Shaping a nanobody against a Prolixibacter barrel protein

The surface we are looking at is a patch of helices and neighboring strands, where hydrophobic side chains sit among acidic and basic ones. It belongs to a stress responsive alpha/beta barrel protein from Prolixibacter, and a nanobody covers it with its CDR2 and CDR3 loops. Every structure and outcome here is computed, not measured.

Here is the target: MINHTVLFKMKDFDSSSAKKEAIEKLTAALLNLKNEISELKHIEVNQHYTLDAPSFDICLVTHFENIDDLDVYRVHPEHLKVIDLVKELTTERAAVDFNF

And here is the starting nanobody: QVQLQESGGGLVMTGGSLRLSCAVSGRTVSDLIMAWFRQAPGKEREFVSGMFSRTGISYSADSVKDRFTISRDKTKNTVYLQMNSLKPEDTAVYYCAADSSGSMDALDFEEDFDYWGQGTQVTVSS

Folding the sequences together gives this model.
């Protein structure tokens, strides 16, 4: 199987409550992908334990049966909608893909 | 170190077609995520079309998805952009870009591409 793990760093927000709301919005959108994309076999979304994370704010973990399914997920219309939200809310991303 | 060289640009009439080429050296094209971007005068550079070259899975910006097709030739280590039904608003410098990490989540994250060609001019006249 393939593990696709992504870290997100949120943009600067005017307040702590605005940042918290943005994290919750992105988390909900990411988790909903499991309902829409059959190739997505597992999803976890966790946030850094403080709002003032020194580096990355959110960790996304996803599982796929193979590389073809990962690329089908990447271009899936529902994933593309979440990517628009990622562009709006985040400033940095990092990813690693590995077999397990 | 990846090197990208665009070619195939030029002047064409509205409704015409062009095929752009991006010759890839230093790496096998199948190991790369490839994309085309364009920049019109006075505008920001924008995504046109991209491909996960290992699988051939691709997508294009809504503005061009019915007219432009990205493809690859593994034997020639080259990526193509077939542009049909060209309009004056397609006039721009077209750039080939590559991500060598293979971990990119979206083909239209311009900042995630680590290699860029010099660009080729496409001009569409009425």

Numbering runs sequentially along each chain, with no antibody scheme. Mutations are always in the binder, and each variant is built on the best design so far.

We begin in CDR3 with D108Q/F109D. D108 forms a salt bridge with target K87, while F109 rests against target I83, V86, K87 and R93. Due to these mutations, the predicted interaction is severely undermined. No reliable binding arrangement emerges. Putting a charge where a ring covered hydrophobic surface is a plausible cost, but we cannot separate the two changes.

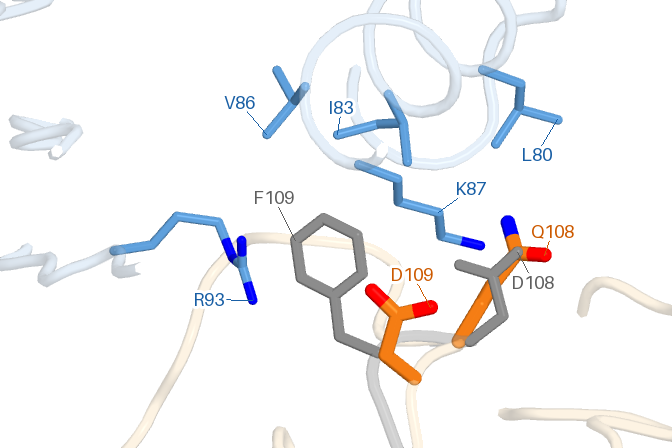
D108Q/F109D laid onto the earlier design's pose near target I83, V86, K87 and R93, with old side chains gray, new ones orange and target residues blue. Each close-up shows one of several predicted models, with close polar atoms joined by dashes; the text follows the consensus of the predictions, so the two can differ.

In CDR2, T55H replaces a threonine that touches target D68 and hydrogen bonds to D71. Against the starting design, predicted binding is weaker. The binder's placement becomes uncertain, perhaps because the ring is too bulky for that spot.

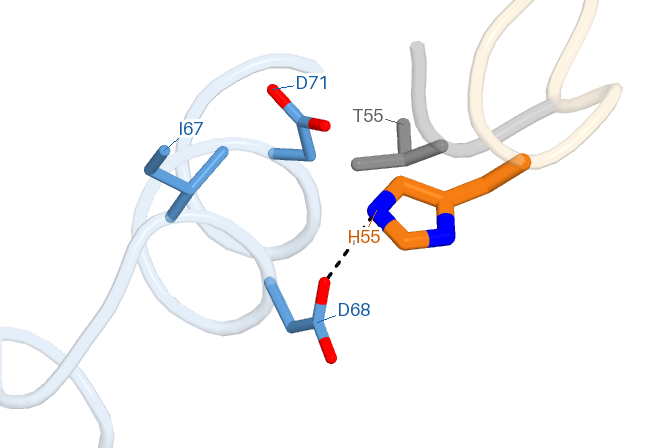
T55H beside target I67, D68 and D71.

D108E lengthens the acid that pairs with target K87. The sequence containing it is predicted to bind more tightly, and we carry it forward. Curiously, E108 gives up the salt bridge, leans on target I83 and sits near the like charge of D84. Binder M104 and D105 gain contact with target R93 and H79 respectively, while binder I57 leaves target V72. Better CDR3 packing may outweigh the poorer electrostatics.

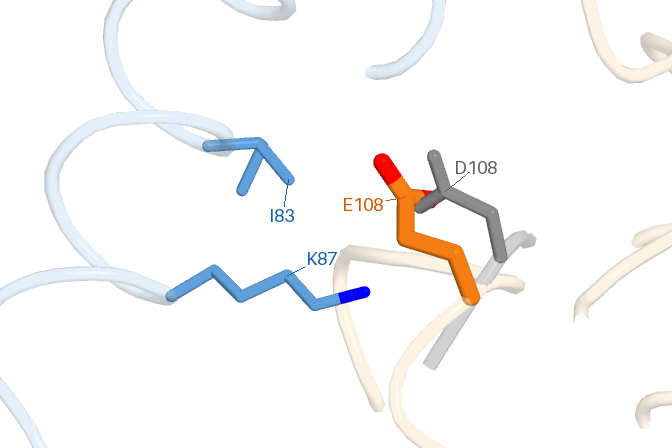
D108E with target I83 and K87.

Y59M/D105Q changes both loops. Y59 lies on target V75 and L80, and D105 hydrogen bonds to target H4, touches H79 and pairs with R74. With these mutations, the modelled interaction is undermined. M59 keeps the tyrosine's partners, but Q105 touches only target R93, and binder S103 loses its hydrogen bonds to target R74 and D97. The missing carboxylate is a suspect, though it is not tested alone.

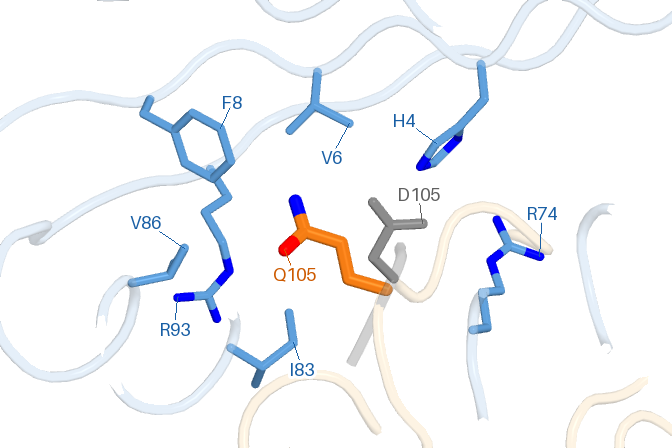
D105Q among target residues including H4, R74 and R93.

E108H exchanges the glutamate beside target I83 and D84 for histidine. Compared with the best design so far, computed binding is weaker. H108 touches target I83 and K87, with a backbone hydrogen bond to the latter. However, the backbone bond to target R74 shifts from binder S103 to G102, and packing against target H4 and R93 is reduced. The loop may seat less well overall.

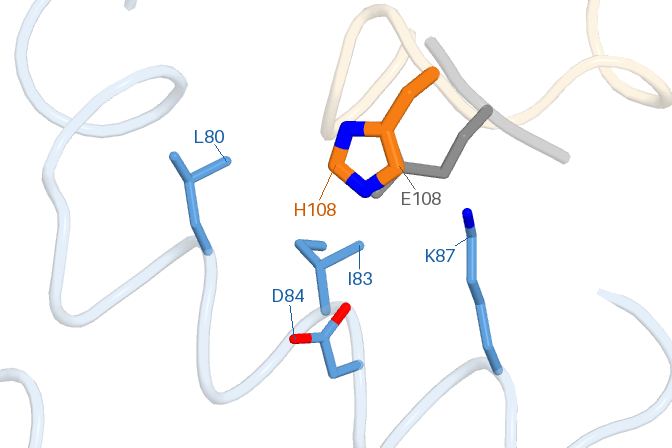
E108H near target L80, I83, D84 and K87.

Now take T55H/F109Y. At this stage T55 touches target I67 and hydrogen bonds to D71, and F109 still covers target I83, V86, K87 and R93. This sequence is expected to bind far more loosely, and it has no dependable pose. The drop exceeds that for T55H earlier, so the added hydroxyl may also fit poorly, although the background differs.

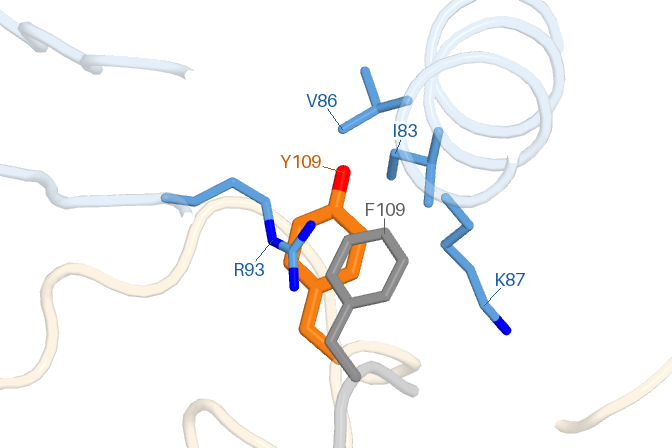
F109Y with target I83, V86, K87 and R93.

D105T/F109Q puts neutral polar residues in place of that same ring and of the aspartate contacting target H4, R74 and H79. Due to this pair, the predicted interaction is greatly weakened. There is no trustworthy structure to inspect, but losing both charge pairing and hydrophobic cover would be a reasonable explanation.

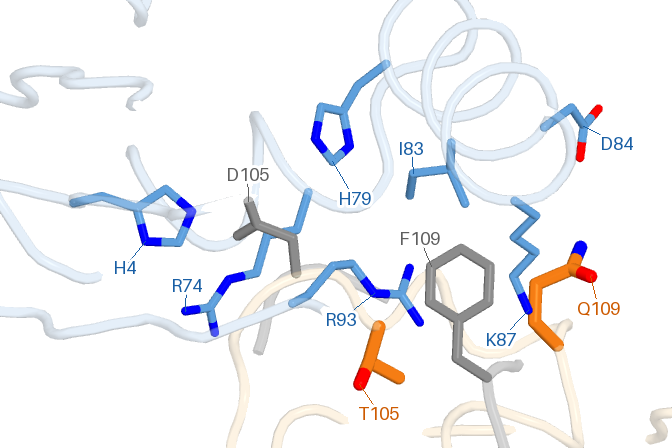
D105T/F109Q with target residues including H4, R74, I83 and R93.

In F52L/S103A, the original phenylalanine lies against target R74 and V75. The serine touches target A95, hydrogen bonds to D97 and makes a backbone bond to R74. Against the best design so far, the prediction is weaker binding. L52 touches target D71 instead, and A103 only grazes the serine's partners. New salt bridges from binder R54 and E108 apparently cannot make up for the looser fit, to which either mutation could contribute.

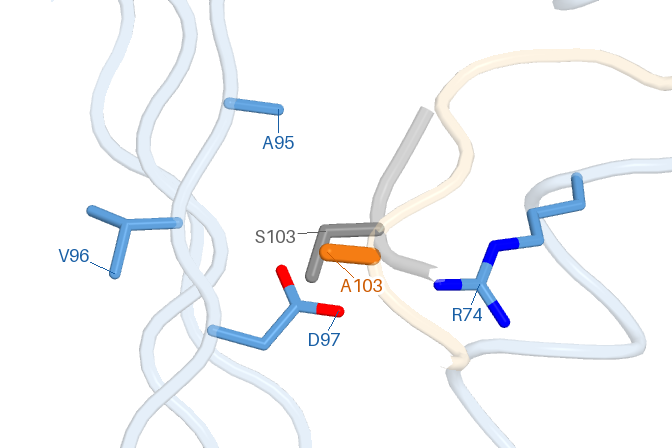
S103A beside target R74, A95, V96 and D97.

S103T/E108H adds a methyl group to that serine and again replaces the glutamate next to target I83 and D84. The sequence containing both is predicted to bind more tightly, so both stay. T103 makes backbone hydrogen bonds to target R74 and R93, and H108 hydrogen bonds to target D84. Binder D105 gains a salt bridge to target R93, and binder E111 and D112 pair with target K87, although binder F109 withdraws from target V86 and R93. Since E108H alone was unfavorable, threonine makes the difference in this setting, perhaps because its branched side chain reshapes the loop.

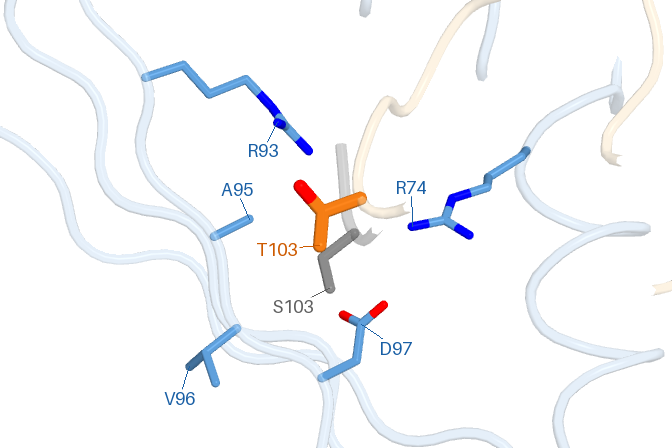
S103T with target R74, R93, A95, V96 and D97.

Back in CDR2, T55E/Y59V alters the threonine nestled against target I67, D68 and D71 and the tyrosine over target V75 and L80. Due to these mutations, the computed interaction is badly undermined, with no clear placement for the binder. Glutamate may be repelled by the aspartates, and valine may be too short to cover the hydrophobic patch.

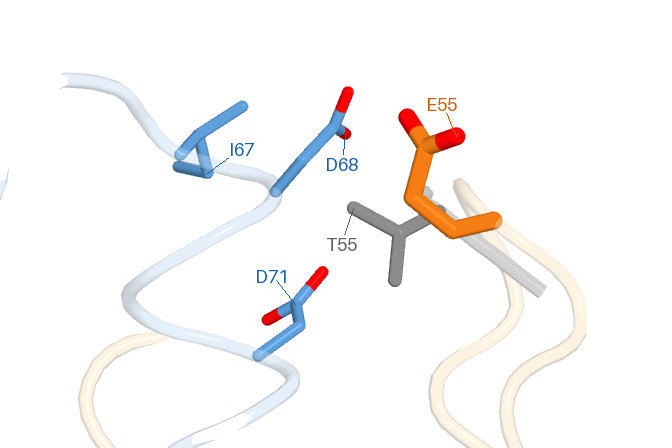
T55E near target I67, D68 and D71.

T55N/Y59F changes the same residues, with the same target partners, to an amide and a plain aromatic ring. Next to the best design so far, predicted binding is far weaker. Yet N55 hydrogen bonds to target D68 and D71, and F59 still covers V75 and L80. The cost may lie farther away, as binder I57 leaves target V75, and target R74 loses its backbone bond with binder T103 and its salt bridge with D105.

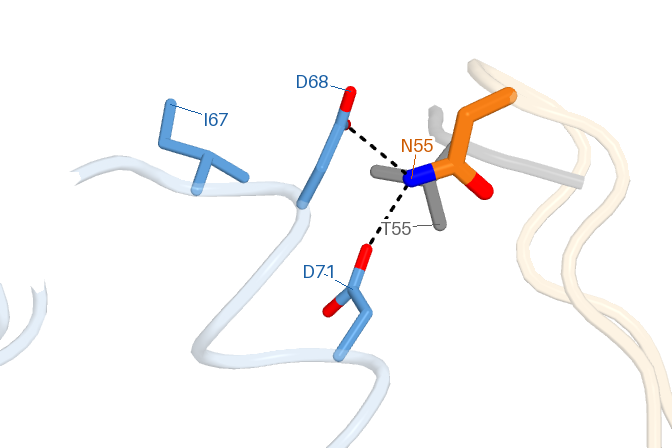
T55N near target I67, D68 and D71.

R54Q neutralizes a CDR2 arginine that touches target I67 and pairs with D71, close to the positive R74. This sequence is expected to bind about as tightly as before, and it is not kept. Q54 retains only the I67 contact, so lost attraction and relieved repulsion may roughly cancel.

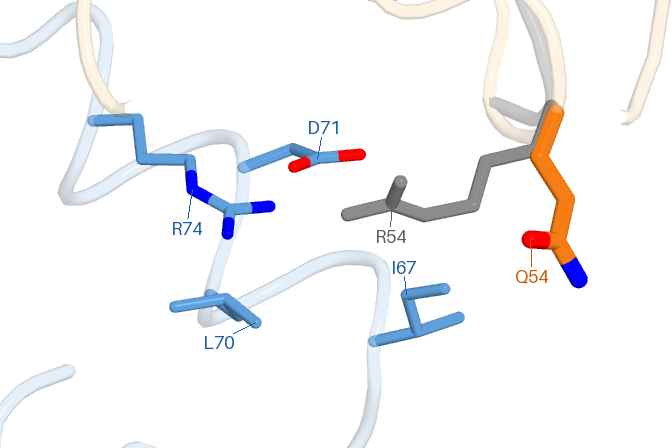
R54Q with target I67, L70, D71 and R74.

R54Q/M104I combines that change with one at the CDR3 methionine that makes a backbone hydrogen bond to target R74. Due to the pair, the predicted interaction is reinforced, and both carry forward. Q54 merely brushes target I67, and I104 keeps the backbone bond. As R54Q alone was neutral, the gain points to M104I, at least alongside Q54. The contacts do not explain it, though isoleucine might stiffen the loop.

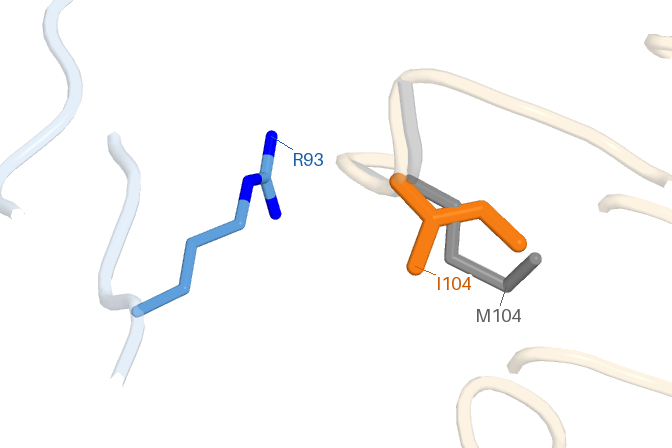
M104I beside target R93.

S53G/S58F changes two CDR2 serines, neither in steady contact with the target. Against the best design so far, modelled binding is weaker. G53 makes no lasting contact, and F58 only skims target V75. Extra flexibility or bulk could disturb the loop, but the contacts leave the cause open.

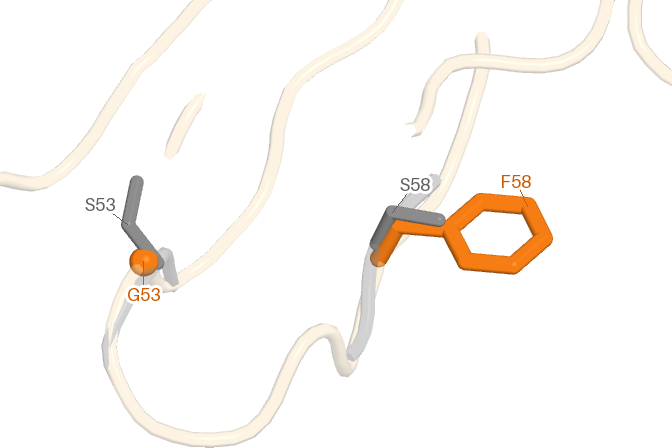
S53G/S58F, with no target residue close enough to draw.

L32V/S58F pairs the same phenylalanine with a shorter side chain in CDR1, where L32 also lacks a steady target partner. This sequence is predicted to bind much more loosely. Neither new residue engages the target, but binder T103 loses its backbone bond to target R74, suggesting an indirect effect on CDR3.

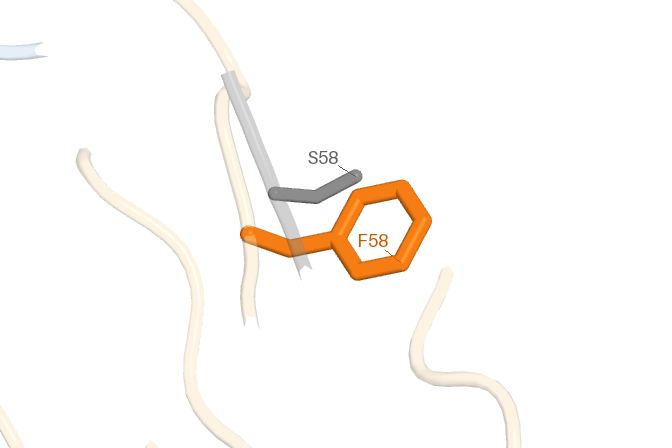
S58F in the L32V/S58F variant, with no target residue near enough to show.

S58F/F113M brings in a CDR3 position, and again neither original residue holds onto the target. With these mutations, the computed interaction is sharply undermined. F58 grazes target V75, and M113 has no steady partner. Binder H108 and F109 gain some packing, but binder T55 leaves target D68, and the backbone bonds from T103 to target R93 and from I104 to target R74 disappear. The loops may have shifted.

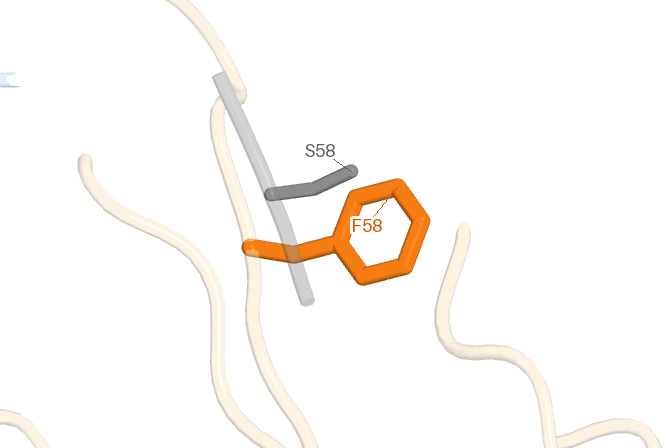
S58F in the S58F/F113M variant, with no target residue within drawing range.

F113M by itself replaces only that noncontacting CDR3 ring. Relative to the best design so far, predicted binding is weaker. M113 still has no stable contact, while binder I104 loses its bond to target R74 and D105 its packing against target H4. F113 probably supports the loop's shape, and the larger drop in the previous variant suggests that S58F adds its own cost.

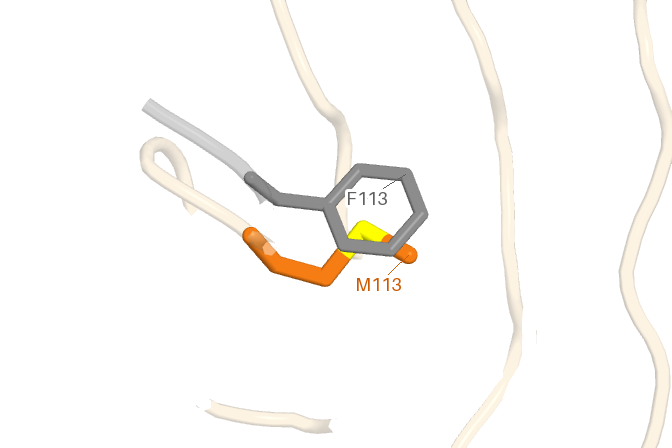
F113M, with no target residue close enough to draw.

S58F/D99E joins the CDR2 phenylalanine to a longer acid in CDR3, both at positions without steady target contact. The sequence containing them is expected to bind far more loosely. Neither new side chain settles on the target, and the contacts offer no explanation.

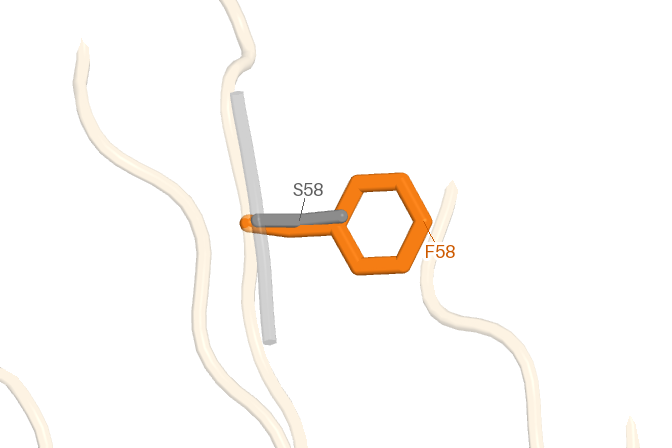
S58F in the S58F/D99E variant, with no target residue near enough to show.

The best design overall therefore carries R54Q/S103T/M104I/D108H. It is predicted to bind far better than the start, with a confidently modelled interface.

Its sequence is: QVQLQESGGGLVMTGGSLRLSCAVSGRTVSDLIMAWFRQAPGKEREFVSGMFSQTGISYSADSVKDRFTISRDKTKNTVYLQMNSLKPEDTAVYYCAADSSGTIDALHFEEDFDYWGQGTQVTVSS

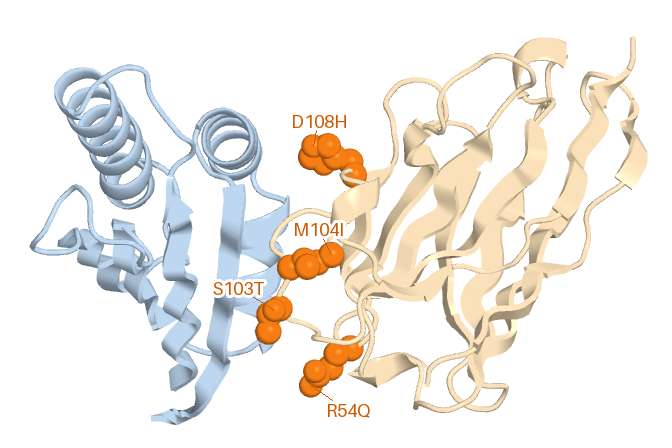
The whole final complex, with the target pale blue, the binder pale orange and side chains that differ from the start as orange spheres.

So what does this target want? In CDR2, the predictions favor a small hydrogen bonding threonine at 55 against target D71, with F52, I57 and Y59 supplying hydrophobic cover around target V75. Position 54 can do without its positive charge.

In CDR3, they favor the branched residues T103 and I104, with backbone bonds to target R74, and an aspartate at 105 among target H4, R74 and R93. They also favor keeping phenylalanine at 109 over target I83 and K87, with binder E111 and D112 pairing with that lysine. Histidine suits 108 when T103 accompanies it.

The predictions argue against larger residues at 55, phenylalanine at 58, and variants that give up D105 or F109, although those two were only changed in combination with other mutations. They also favor preserving F113, which may support the binding loop without steadily touching the target.